Mutational analysis of a minibinder designed against a Methanobrevibacter regulator

The target was a winged helix-turn-helix transcriptional regulator from Methanobrevibacter.

Target sequence: MEEKLNKDEIWDLIGFIKISQTRYNTLKALEKDFLMPSEISRRTGIRTSQVSSALQKMKARGLVVCKNEHVRKGRIYMITEKGSMLLDMLDNNI

Starting binder sequence: NKYMEEIIKLIEKIIKYVPREELGAFGRFVSFFFEGYKKGLLSQKVLKNYVEKFREYLEELKAQQ

Modelled complex:
Amino acid sequence: MEEKLNKDEIWDLIGFIKISQTRYNTLKALEKDFLMPSEISRRTGIRTSQVSSALQKMKARGLVVCKNEHVRKGRIYMITEKGSMLLDMLDNNI
Amino acid sequence: NKYMEEIIKLIEKIIKYVPREELGAFGRFVSFFFEGYKKGLLSQKVLKNYVEKFREYLEELKAQQ
């Protein structure tokens, strides 16, 4: 059995998060909780629009998911296993 | 290297838009990136992708103005 270690993918995700404190803080807020963008905004001090934008970019990369995509308001986000693993790498190696 | 030239230009633009309180964090990220480059840790594919990361961040900062 062959297991591929993709260092390029790791470097891409690290850079994507580390470049922006908004992205890091948004992802970190979801580490242990399911939250709406407004709740993340309150906890982090980041404007809700910035949180929402960061969530969309992180969702596109598989770092978070929306638990209720069908609603237009009150969307709840959850960190994925991939997102959690990335946070562990960032918090332990940086 | 053409990707590094573009990244440096983007950094210069980003510095004009990054909030004062975040400038230190951005500087540390830039240092982290340059160290990885100097150690040969970043493939040309990764460097190309980092051009896009810097561009996306610049656009993000402009949208916050």
């Amino acid at each position: 059995m062959e297991e591929k270690l993709n260092k390029d993918e790791i470097w891409d995700l690290i850079g994507f998060i580390k470049i922006s404190q908004t992205r890091y803080n948004t992802l970190k807020a979801l580490e242990k909780d399911f939250l709406m963008p407004s709740e993340i905004s309150r906890r982090t001090g980041i404007r809700t629009s910035q949180v929402s934008s960061a969530l969309q970019k992180m969702k596109a990369r598989g770092l978070v998911v929306c638990k209720n995509e069908h609603v237009r308001k009150g969307r709840i986000y959850m960190i994925t296993e991939k997102g959690s693993m990335l946070l562990d790498m960032l918090d332990n190696n940086i | 290297n053409k990707y590094m030239e573009e990244i440096i230009k983007l950094i210069e633009k980003i510095i004009k838009y990054v909030p004062r309180e975040e400038l230190g964090a951005f500087g540390r990220f830039v240092s982290f990136f340059f160290e990885g480059y100097k150690k040969g840790l970043l493939s040309q594919k990764v460097l190309k992708n980092y051009v896009e990361k810097f561009r996306e961040y610049l656009e993000e900062l402009k949208a916050q103005q």

All structures and binding outcomes were computational predictions, and none was measured.

(1) The starting binder served as the initial reference. Mutation E56V replaced a helix 3 glutamate that formed a salt bridge with target R23 and lay against target K57. It appeared to leave predicted affinity far lower. The variant could not be placed reliably on the target, possibly because valine offered no charge to complement this basic patch.

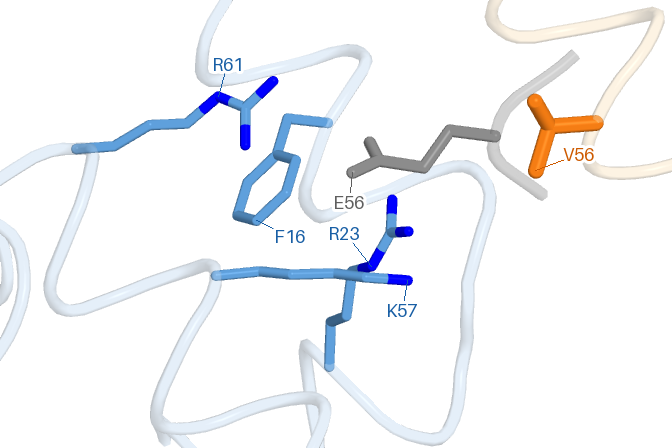
E56V near target F16, R23, K57 and R61, with the old side chain in gray, the new one in orange and target residues in blue. In every panel, a dashed line is a polar contact in that particular model; a bond that most other predictions lack is treated as absent in the text.

(2) F54H changed a helix 3 phenylalanine that rested against target I19. In terms of predicted binding, the variant was severely impaired. No dependable binding mode emerged. The smaller, more polar histidine was probably a poor partner for the aliphatic isoleucine.

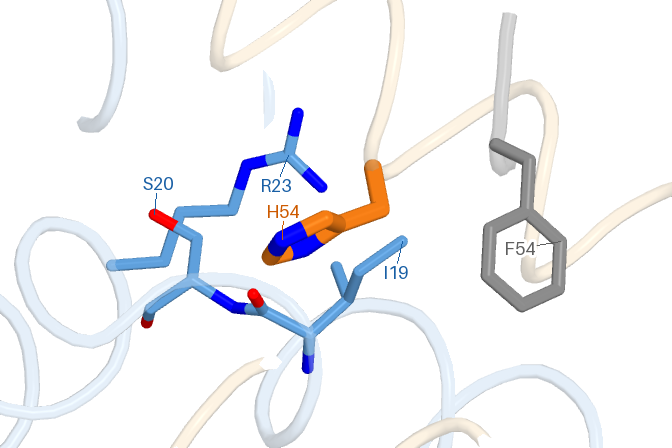
F54H near target I19, S20 and R23, with the variant superimposed on the reference pose.

(3) S43N altered the binder loop before helix 3, where serine hydrogen-bonded to target D8. The variant was modelled as a heavily compromised binder, with an uncertain position on the target. Asparagine can also form hydrogen bonds, so the short reach of the serine hydroxyl may have mattered.

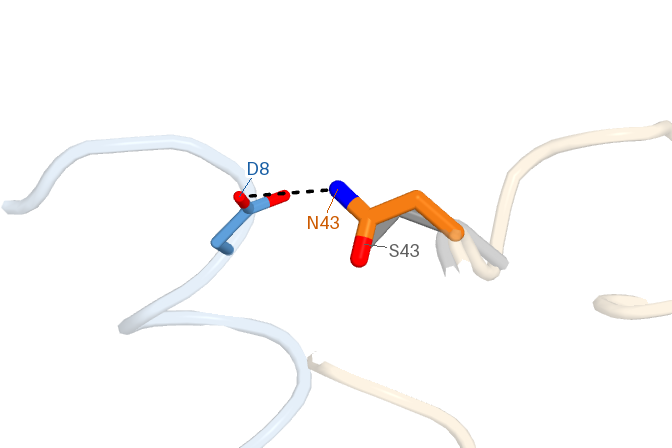
S43N beside target D8.

(4) E60L replaced the other helix 3 glutamate that paired with target R23. The mutation seemed to lower predicted affinity. Leucine made no persistent target contact, and binder A25, F29 and F32 lost their contacts with target Q21, G15 and K18, respectively. The salt bridge may therefore have helped to seat helix 2 as well.

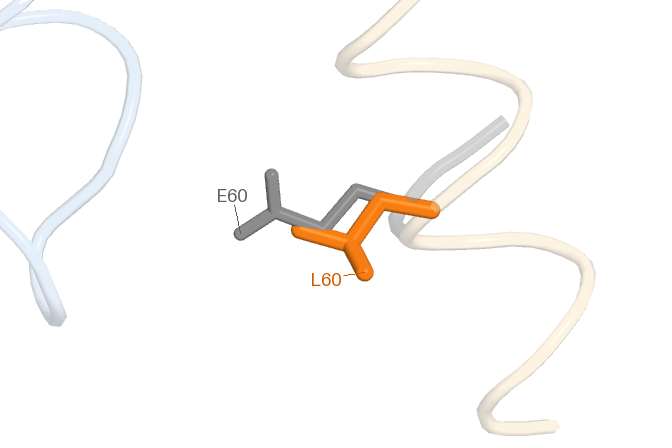
E60L, with the reference binder superimposed on the new pose and no target residue near enough to draw.

(5) L42M changed a binder loop leucine that touched target W11. Predicted binding was impaired. Methionine still reached the tryptophan, so the contacts did not explain the decline, although the branched, less flexible leucine may have fitted the indole ring better.

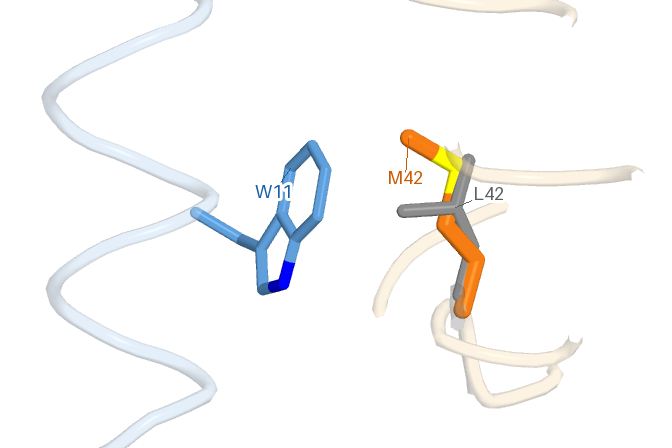
L42M beside target W11.

(6) F29Q replaced a helix 2 phenylalanine lying across target G15, K18 and I19. In the model, the variant behaved as a much poorer binder and found no well-defined placement. Glycine leaves room for a ring on a helix surface, and a polar glutamine probably could not cover this site or the nonpolar carbons around it as well.

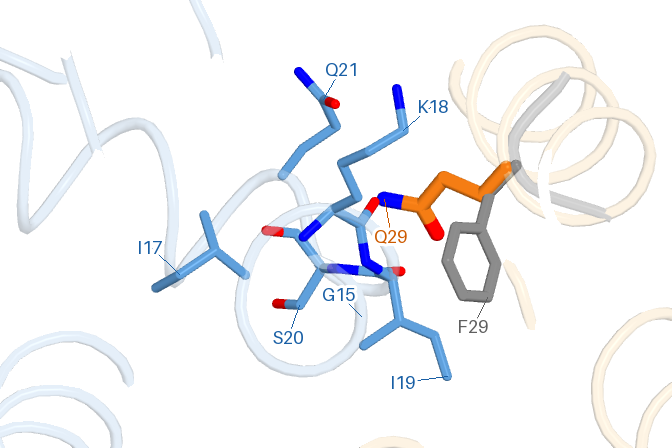
F29Q near target G15, K18, I19 and Q21, with the variant superimposed on the reference pose.

(7) Y57T changed a helix 3 tyrosine that contacted target I19 and S20. Computed affinity appeared to fall sharply, and the complex was too uncertain for new contacts to be assigned. Threonine was probably too short to span the surface covered by the ring, and its β-branching is also less suited to a helix.

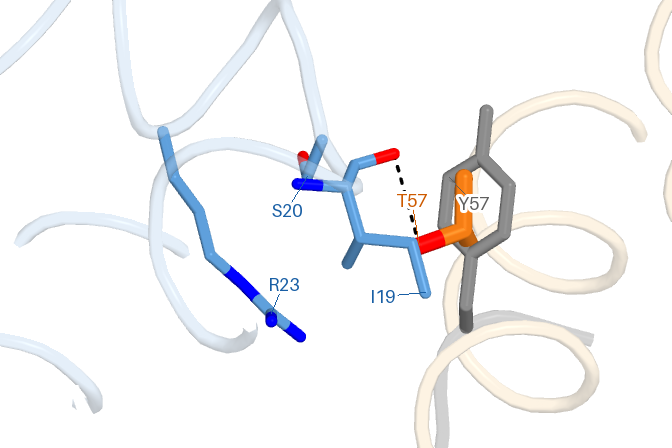
Y57T near target I19, S20 and R23.

(8) Q64H altered the end of binder helix 3, where glutamine met target Q50. Predicted binding was essentially unchanged, and the mutation was not carried forward. Histidine kept the same contact, suggesting that either polar side chain could serve at this peripheral site.

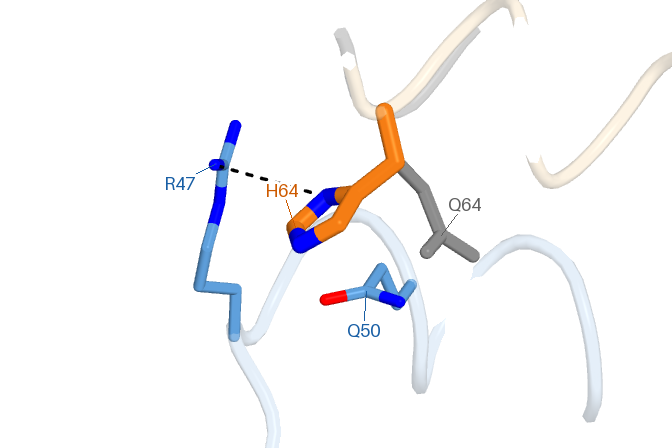
Q64H near target R47 and Q50.

(9) Y50L replaced a helix 3 tyrosine that lay against target W11 and G15 and hydrogen-bonded to their backbone. The variant was predicted to be a severely compromised binder, and its docking was unresolved. Leucine retained hydrophobicity but lacked both the flat ring and the hydroxyl, either of which may have been needed.

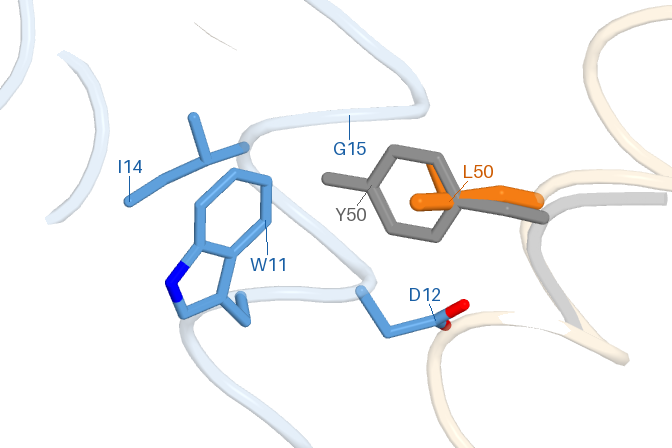
Y50L near target W11, D12, I14 and G15.

(10) A25G and Y50N were introduced together, changing a helix 2 alanine that touched target Q21 and the same tyrosine at target W11 and G15. The pair seemed to leave predicted affinity much lower, and no reliable complex was obtained. The two effects could not be separated. Glycine may have loosened helix 2, and the result was also consistent with the need for tyrosine suggested by Y50L.

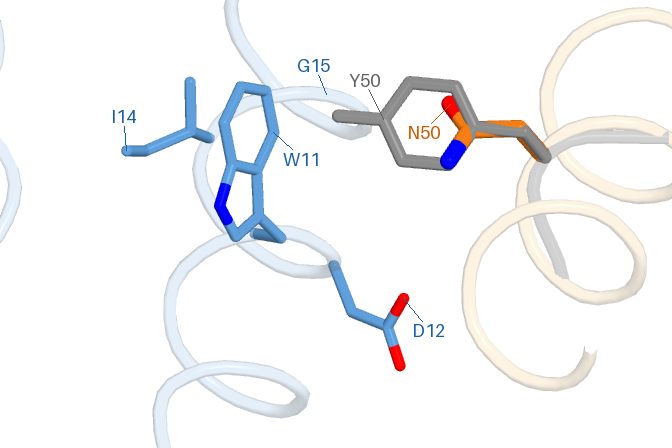
Y50N near target W11, D12, I14 and G15, with the variant superimposed on the reference pose.

(11) I14V shortened a residue in binder helix 1 that had no persistent contact with the target. Predicted binding improved, and this variant became the reference. Valine made no lasting contact either, so the interface offered no direct explanation. An adjustment in the packing of the binder's own helices was one possibility.

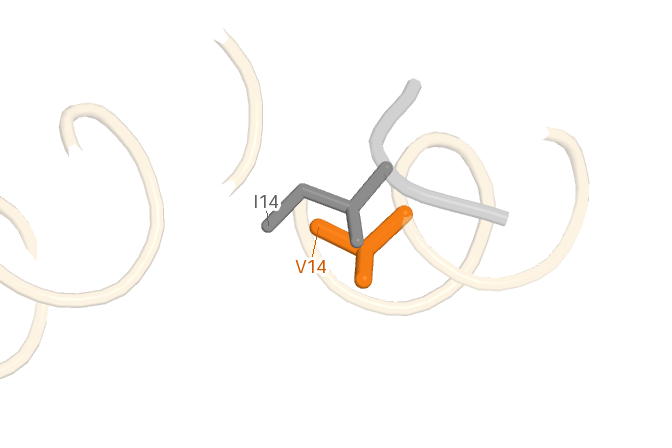
Binder mutation I14V, with no target residue near enough to draw.

(12) V46N changed a helix 3 valine that sat against target D8 and W11. Relative to the new reference, the variant was modelled as a far weaker binder. Asparagine hydrogen-bonded to target D12 and the backbone of target D8, but the valine's packing was gone. The new bonds apparently did not repay the lost nonpolar contact and the cost of removing an amide from water.

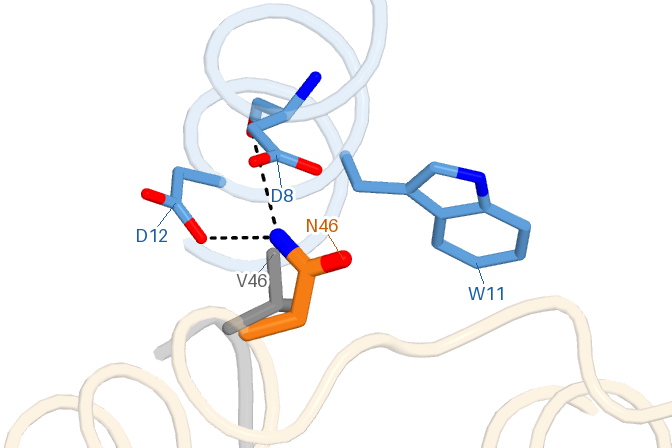
V46N near target D8, W11 and D12.

(13) L41E replaced a binder loop leucine that touched target W11. The mutation appeared to raise predicted affinity and joined I14V in the reference. Glutamate kept the tryptophan contact. Its charge may have suited a partly exposed site near target K7, although no salt bridge was seen.

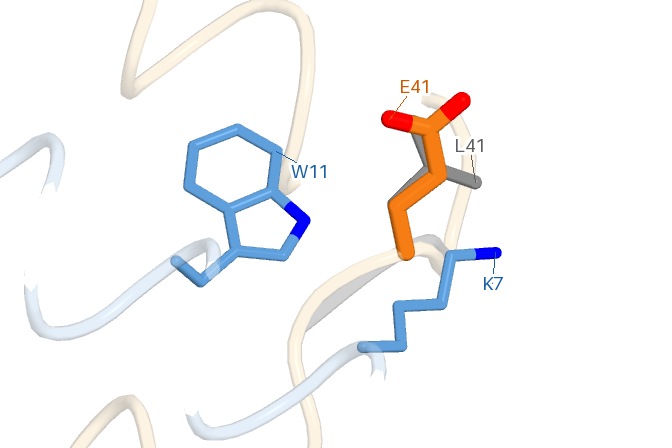
L41E near target K7 and W11.

(14) N49T changed a helix 3 asparagine that lay against target D12 and hydrogen-bonded to it. Computed binding was greatly impaired, and the variant had no trustworthy orientation on the target. The shorter threonine probably could not reproduce the amide's bond to the aspartate.

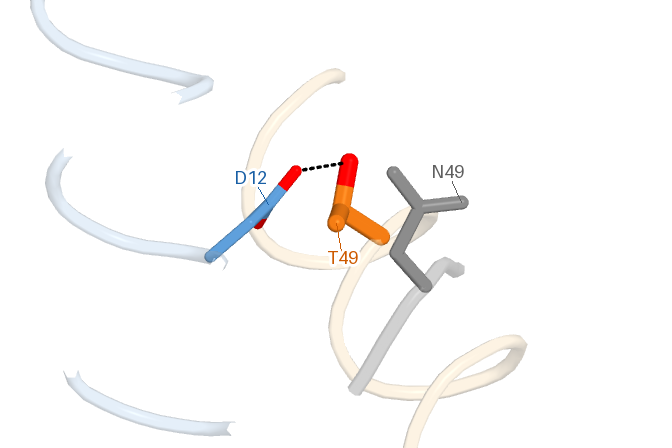
N49T beside target D12.

(15) E41F replaced the recently adopted loop glutamate, which contacted target W11. The variant behaved as a compromised binder in the prediction, so glutamate was retained. Phenylalanine also touched the tryptophan, but binder V46 lost its contact there, while binder K53 gained one with target F16. The bulky ring may have shifted the neighboring packing. As glutamate outperformed both leucine and phenylalanine, this position seemed to prefer a polar or acidic group.

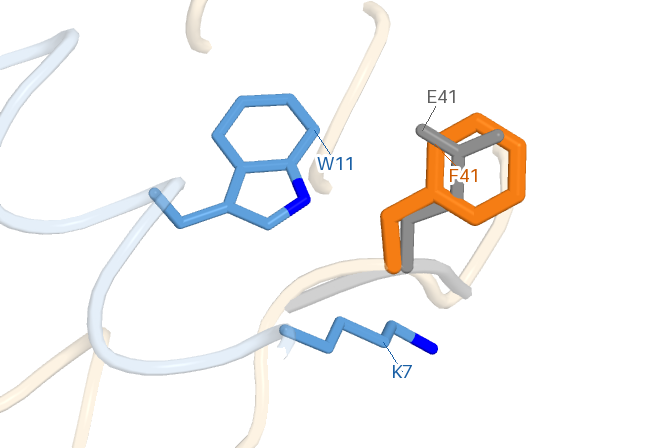
E41F near target K7 and W11.

(16) A25E and K53L were introduced together. In helix 2, binder A25 touched target Q21, while in helix 3, binder K53 lay against target D12 and G15 and hydrogen-bonded to the D12 backbone. The pair appeared to leave predicted affinity higher, and both mutations were kept. Binder E25 still met target Q21, binder L53 rested on target G15 and F16, and binder Y57 gained a hydrogen bond to the backbone of target I19. Leucine plausibly suited that nonpolar surface, but neither mutation was tested alone, so neither could be credited with the gain.

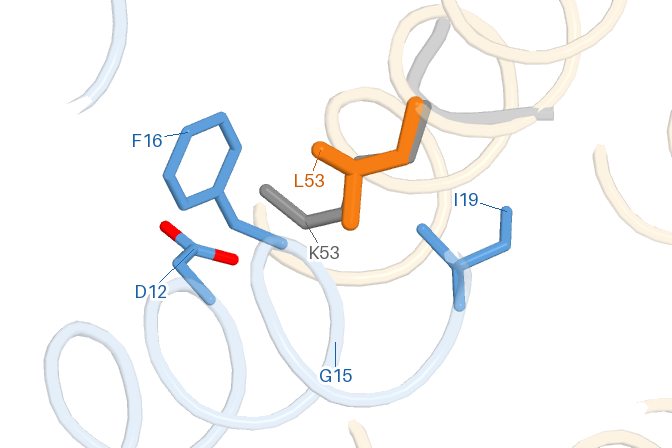
K53L near target D12, G15, F16 and I19.

The best design overall carried I14V, A25E, L41E and K53L. It was predicted to bind far better than the starting binder, and its interface was modelled with confidence.

Final binder sequence: NKYMEEIIKLIEKVIKYVPREELGEFGRFVSFFFEGYKKGELSQKVLKNYVELFREYLEELKAQQ

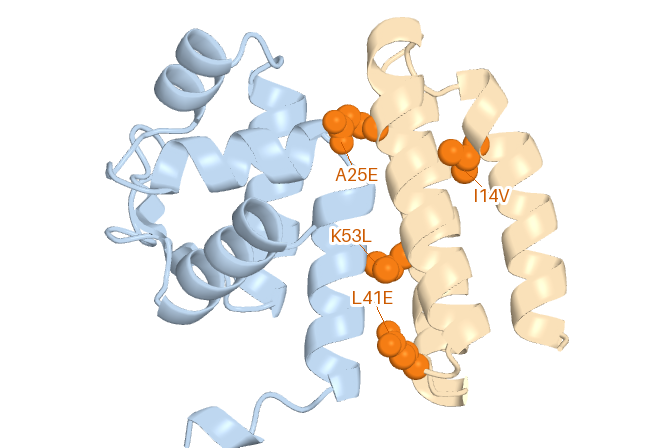
The final complex, with the target in pale blue, the binder in pale orange and side chains that differ from the start as orange spheres.

Taken together, the predictions favored a binder that covered the target helix from W11 to I19 with aromatic and aliphatic side chains. They called for aromatic rings at binder F29, Y50, F54 and Y57, with both tyrosines also bonding to the target backbone, and for branched nonpolar residues at binder L42 and V46 against target W11. Around this core, they favored binder S43 and N49 as hydrogen-bond partners for target D8 and D12, and acidic binder E56 and E60 facing target R23, with E56 also reaching target R61 in the final design.

The models further preferred glutamate at binder position 41, valine at binder position 14, and binder E25 and L53 as a pair, while binder position 64 tolerated histidine. The changes they argued against were shrinking the aromatic residues, making the nonpolar core polar, reshaping the hydrogen-bonding side chains, neutralizing either salt-bridging glutamate and placing a bulky ring at binder position 41.